Engineer: The target is a bacterial OB-fold domain-containing protein from Chitinophaga.

Target sequence: MKQLLTSILLFTTVAFVIPPQEQLTVGEVLRKARQLDRDSTTVQLIGYITGKVSKGLYKFEDKTAEIKVYIDDNYLPAKPFDDRIQMVVYAWVQYEQNKPVTLRANRLVTEF

Starting minibinder: GEEEEEEAEFREAYRLKREVFAEILREGERAAEEGSEDAYDLFMEAYEVLAGIRRSYERFLRRRRAA

Modelled complex:
Amino acid sequence: MKQLLTSILLFTTVAFVIPPQEQLTVGEVLRKARQLDRDSTTVQLIGYITGKVSKGLYKFEDKTAEIKVYIDDNYLPAKPFDDRIQMVVYAWVQYEQNKPVTLRANRLVTEF
Amino acid sequence: GEEEEEEAEFREAYRLKREVFAEILREGERAAEEGSEDAYDLFMEAYEVLAGIRRSYERFLRRRRAA
């Protein structure tokens, strides 16, 4: 009886594995960056694009922290936006030892 | 009014960013005590969070002047 219940619980746990997409804050991304990069998790972030660092590289900020985001031109919204418009970014987390954590958008950036 | 709401929102964000900074800094200190190679990266991340707080404050001040 007990071993049967243990087997059912383990099987049920495996069956409910959550998809690799998570809505997170920038602060949470910074703390989990190595794991998120390793698992190739797409993160959803809601915040503001506060400036352009260079071609294809932007500053993104929410209430918790700031992070740099690579956004290919094809993922930029066609409608003009500024740092007062709340945006939704879906991205991979890029972790590399001895370098700041960055994001790479993998979907169209949209208004929230 | 609107200026009071913007200041309150900035104060809340500033508080949250400081909490994130403190948490990452503590993780770096623990990593350093353990001799972990992660310590350098964690201290670098904490530094970046702090620099971001300064930039956020400068943006808030710039908006106040424009209003």

Analyst: All structures and binding outcomes here are computed predictions, not measurements.

Engineer: What does Tyr40His + Ser56Gln + Arg59Thr do in the binder's second helix?

Analyst: It is predicted to weaken binding greatly. In the parent sequence, Tyr40 rests against target Asn98, Ser56 hydrogen-bonds to target Glu61, and Arg59 touches target Thr50 while forming a salt bridge with Glu61. The variant cannot be placed reliably, so its contacts are unknown.

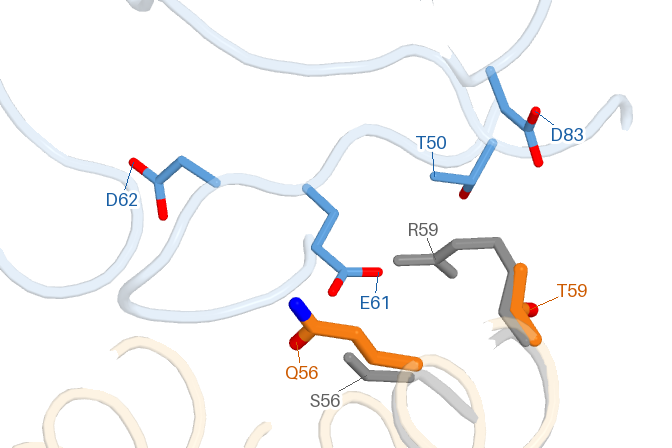
Arg59Thr and Ser56Gln are overlaid on the parent pose, with old side chains gray, new ones orange, and target Thr50, Glu61, Asp62 and Asp83 blue. Here and below, any dashes link polar atoms that lie close in one sampled model; the description keeps to bonds found in a majority of the models.

Engineer: And Glu23Thr + Glu37Asp + Arg59Ala, spanning both helices and the loop between them?

Analyst: That variant ranks far lower, with no dependable pose. It removes the charges that pair binder Glu23 with target Arg31 and binder Arg59 with target Glu61. Either loss could matter, whereas Glu37 only grazes target Gln97.

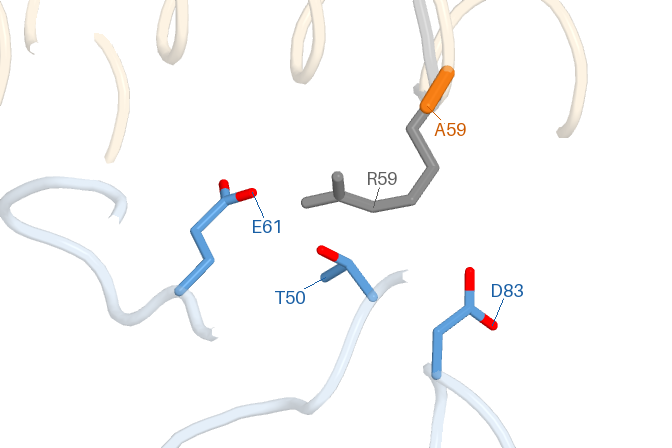
Arg59Ala is overlaid on the parent pose near target Thr50, Glu61 and Asp83.

Engineer: What about Arg63Glu, late in the second helix?

Analyst: It is expected to reduce affinity sharply. Arg63 forms a salt bridge with target Asp83, hydrogen-bonds to its backbone, and lies against target Arg84 despite their like charges. Glutamate loses these contacts and probably repels Asp83.

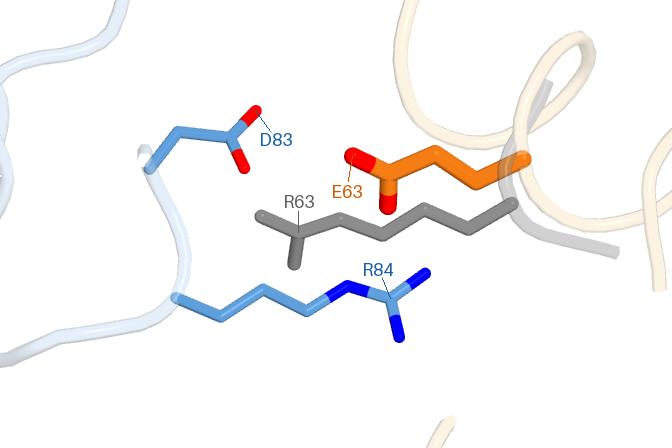
Arg63Glu is shown with target Asp83 and Arg84.

Engineer: How does Leu16Asp + Glu37Asn + Arg59His fare?

Analyst: It is predicted to bind much more weakly, and its placement is uncertain. The first helix loses the leucine resting on target Lys63, and the arginine paired with target Glu61 is gone again. Arg59 looks important, though the accompanying changes obscure its share.

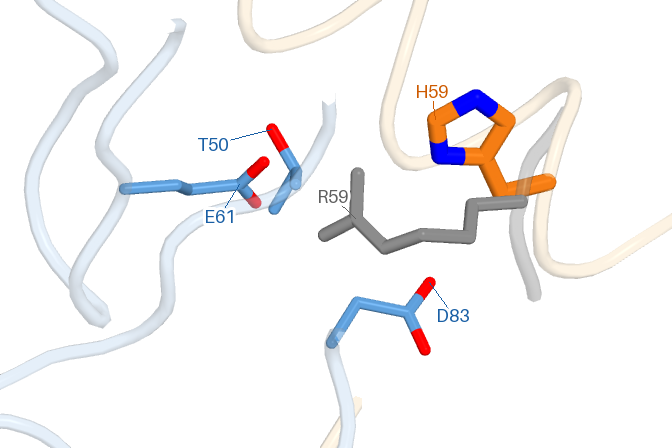
Arg59His is overlaid on the parent pose beside target Thr50, Glu61 and Asp83.

Engineer: What happens with Arg11Leu + Glu37Asp + Ser56Leu?

Analyst: This ranks lower. Position 11, in the first helix, has no lasting contact either way. Asp37 gains a salt bridge to target Arg34 and a hydrogen bond to target Gln97, but Leu56 cannot keep serine's hydrogen bond to target Glu61. Binder Met44, Arg59 and Arg63 also lose contacts, and the losses seem to outweigh the gains.

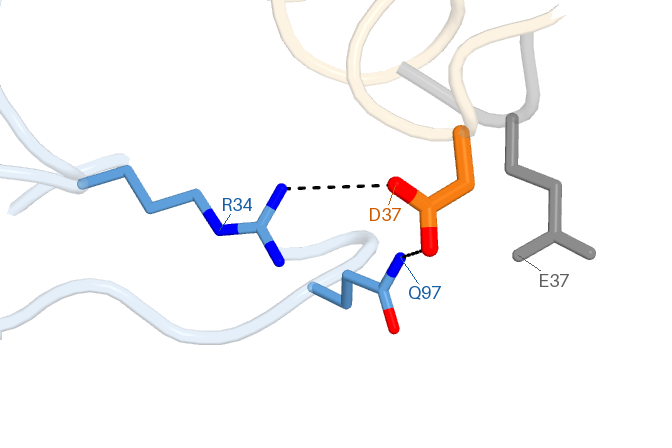
Glu37Asp appears with target Arg34 and Gln97.

Engineer: And Asp38Glu + Asp41Ser + Glu45Ser, early in the second helix?

Analyst: Predicted binding is about the same. The salt bridge to target Arg34 and hydrogen bonds to target Tyr95, Asn98 and Val101 give way to packing against Arg34, Tyr95 and target Leu30. This patch appears to tolerate small polar side chains.

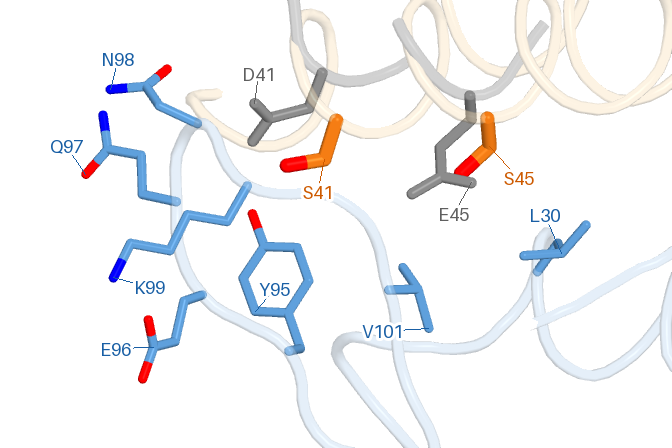
Asp41Ser and Glu45Ser are shown with target Leu30, Tyr95, Asn98 and Val101.

Engineer: What does Glu37Asp do alone?

Analyst: The ranking hardly moves. Either acid just brushes target Gln97. That suggests the earlier decline with Arg11Leu + Glu37Asp + Ser56Leu involves the leucines, more plausibly Leu56 at the interface.

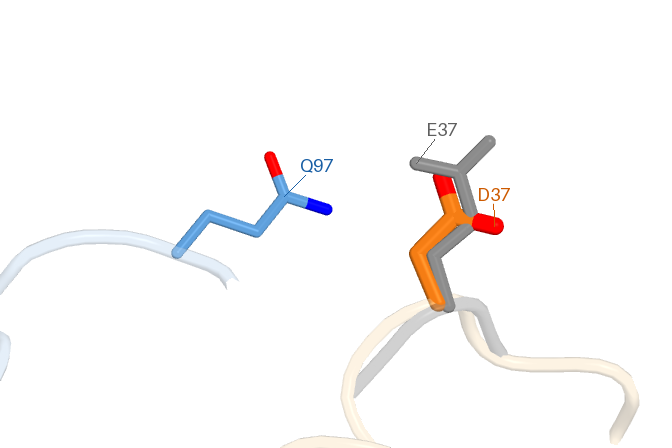
Glu37Asp is drawn beside target Gln97.

Engineer: And Asp38Glu alone?

Analyst: Expected affinity is essentially unchanged. The longer acid keeps the salt bridge to target Arg34 and lies against it, so either length seems to serve.

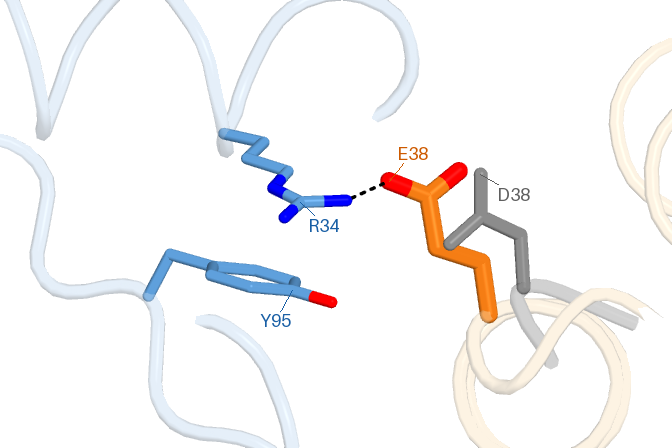
Asp38Glu appears with target Arg34 and Tyr95.

Engineer: What about Glu37Thr in the loop?

Analyst: It ranks about level with the parent sequence. Threonine gives up the glancing contact with target Gln97, which apparently contributes little.

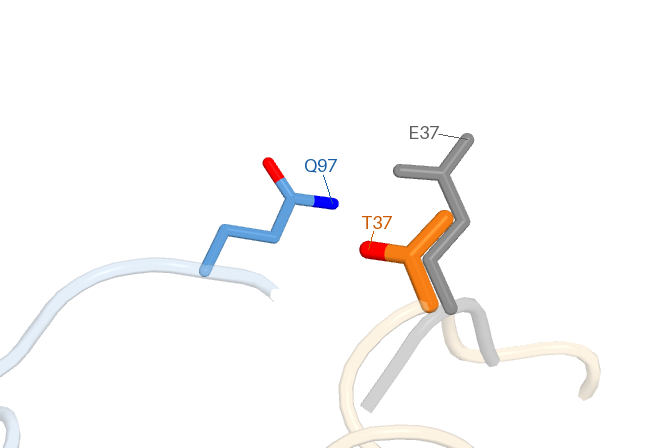
Glu37Thr is shown near target Gln97.

Engineer: How about Tyr40Arg + Asp41Tyr + Ser56Tyr?

Analyst: Together they are predicted to weaken binding severely. Arg40 hydrogen-bonds to target Asn98. Tyr41 trades aspartate's hydrogen bonds to target Tyr95 and Asn98 for one to the backbone of target Leu30, and Tyr56 touches target Glu61 without serine's hydrogen bond. Binder Lys17 also loses contacts with target Glu61, Lys63 and Ala65, perhaps because the bulky rings shift the fit.

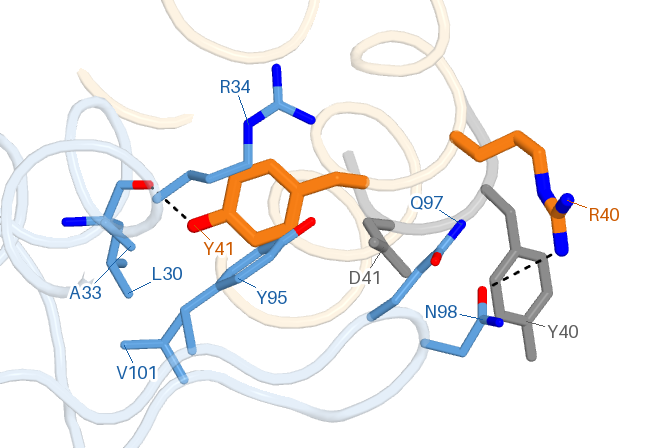
Asp41Tyr and Tyr40Arg are drawn with target Leu30, Tyr95, Asn98 and Val101.

Engineer: What does Glu27Asp do in the first helix?

Analyst: It is predicted to strengthen binding, and this variant becomes the parent sequence. Both acids form a salt bridge with target Arg31. The shorter one may give up less flexibility in doing so, but the contacts don't explain the gain: binder Arg30 now sits near the like-charged Arg31, and a contact with target Pro100 and a hydrogen bond to target Val101 disappear.

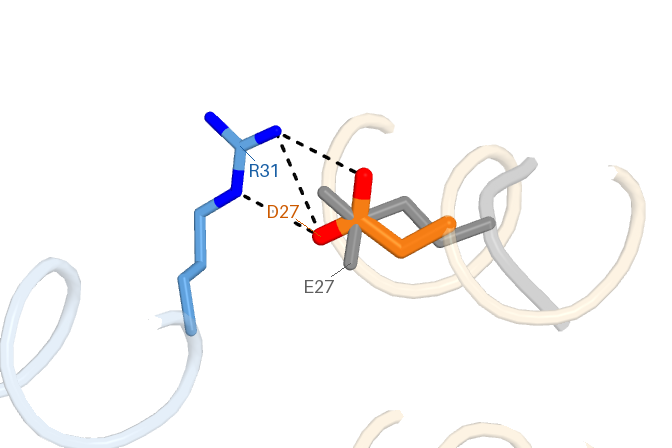
Glu27Asp is shown with target Arg31.

Engineer: On that parent sequence, what about Leu16Glu + Arg59Ala + Arg63Lys?

Analyst: It ranks far lower, and no trustworthy pose emerges. The replaced residues contact target Lys63, Thr50 and Asp83, respectively. Keeping a positive charge at binder position 63 is not enough in this combination.

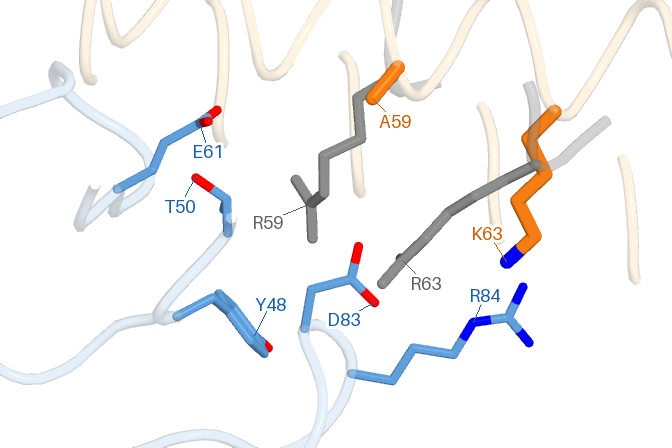
Arg63Lys and Arg59Ala are overlaid on the parent pose near target Thr50, Glu61, Asp83 and Arg84.

Engineer: And Asp41Tyr by itself?

Analyst: This change is expected to reduce affinity. Tyrosine lies against target Tyr95 and Val101 and hydrogen-bonds to the backbone of target Leu30. That apparently fails to repay the loss of aspartate's hydrogen bonds to Tyr95 and the backbone of target Asn98.

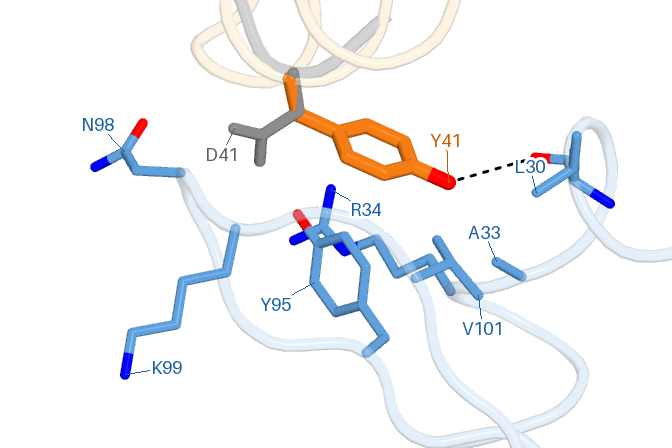
Asp41Tyr appears among target Leu30, Tyr95, Asn98 and Val101.

Engineer: What happens with Val20Thr + Ile24Leu + Asp38Glu?

Analyst: The variant is predicted to bind more tightly, so all three changes join the parent sequence. In the first helix, valine's packing against target Gly27 and Thr64 gives way to a hydrogen bond from the similarly sized Thr20 to the Thr64 backbone. Leu24 keeps isoleucine's contacts with target Leu30 and Arg31, and Glu38 keeps the salt bridge to target Arg34. Binder Glu45 also regains its hydrogen bond to target Val101. The new hydroxyl is a plausible contributor, but no variant isolates it.

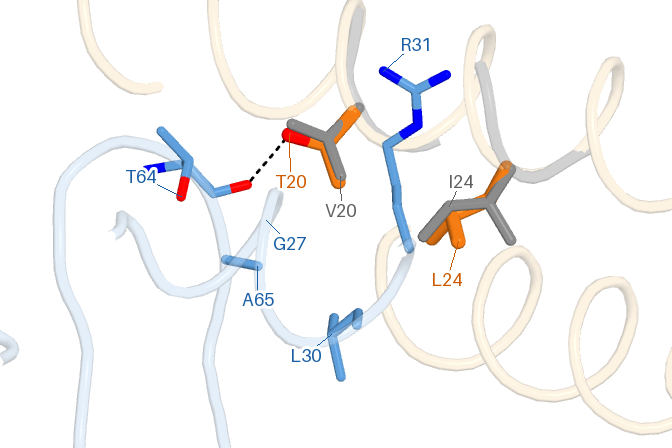
Val20Thr and Ile24Leu are shown with target Gly27, Leu30, Arg31 and Thr64.

Engineer: How does Glu23Leu + Ser36Asp + Met44Arg compare?

Analyst: It ranks about the same, and the parent sequence stays. Leu23 still touches target Arg31 but loses the salt bridge, while loop position 36, previously unengaged, gains one with target Arg34. Arg44 keeps methionine's contact with target Lys99, hydrogen-bonds to its backbone and reaches target Asn98. The gains and losses may cancel.

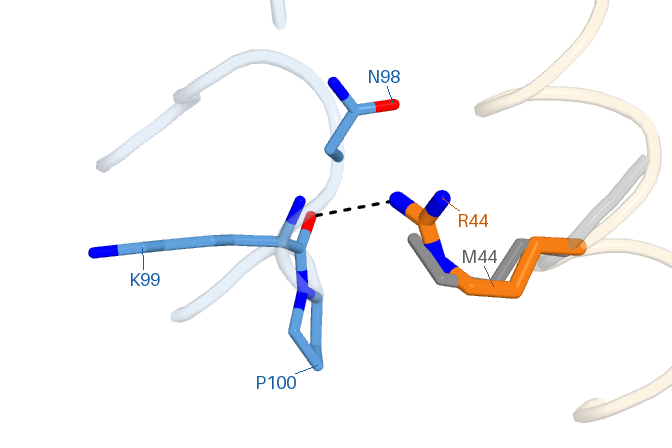
Met44Arg is drawn with target Asn98, Lys99 and Pro100.

Engineer: And Lys17Tyr + Glu23Asp + Met44Gln?

Analyst: Much weaker binding is predicted. Tyr17, in the first helix, stays against the target's Lys63 to Ala65 stretch but lacks lysine's salt bridge to target Glu61 and hydrogen bond to the backbone of target Asp62. Asp23 still pairs with target Arg31, Gln44 leaves target Lys99, and binder Arg63 loses its salt bridge to target Asp83. Losing the lysine's charge is a likely cause, though not an isolated one.

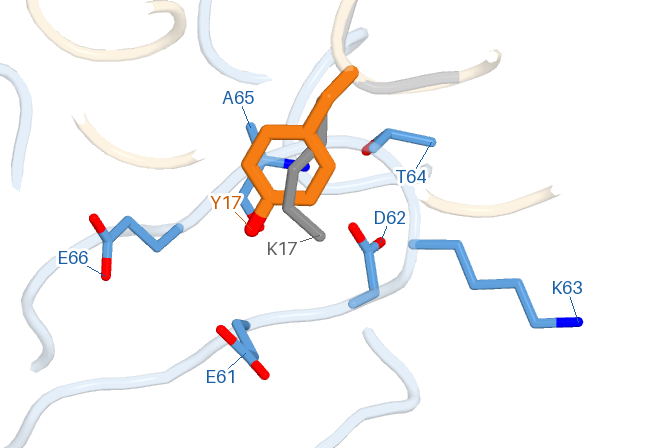
Lys17Tyr appears beside target Glu61, Asp62, Lys63, Thr64 and Ala65.

Engineer: Which design is best overall?

Analyst: The one carrying Val20Thr + Ile24Leu + Glu27Asp + Asp38Glu, which is predicted to bind far more tightly than the start, with a confidently modelled interface.

Final sequence: GEEEEEEAEFREAYRLKRETFAELLRDGERAAEEGSEEAYDLFMEAYEVLAGIRRSYERFLRRRRAA

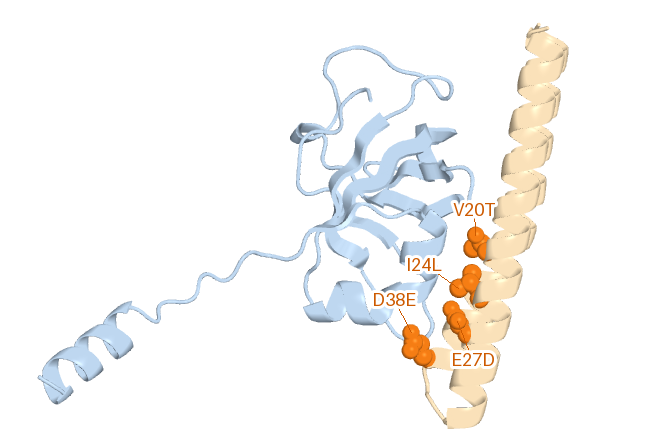
The whole complex shows the target in pale blue and the binder in pale orange, with side chains that differ from the start as orange spheres.

Engineer: What does this target want from a binder?

Analyst: The predictions favor positive side chains facing its acids: binder Lys17 and Arg59 at target Glu61, supported by a small hydrogen-bonding Ser56, and binder Arg63 at target Asp83. Of these, only position 63 is changed in isolation.

Along the first helix, they favor Leu16 against target Lys63, a hydroxyl at position 20 for the backbone of target Thr64, a hydrophobic residue at 24 against target Leu30 and Arg31, and a short acid at 27 to pair with Arg31. Either acid at binder position 38 suits target Arg34, and position 41 appears to prefer a small polar side chain beside target Tyr95. Loop position 37 is tolerant.

The predictions disfavor an acid at binder position 63 and tyrosine at 41. On the less direct evidence of combined changes, they also disfavor replacing Lys17 or Arg59, putting an acid at 16, or enlarging Ser56.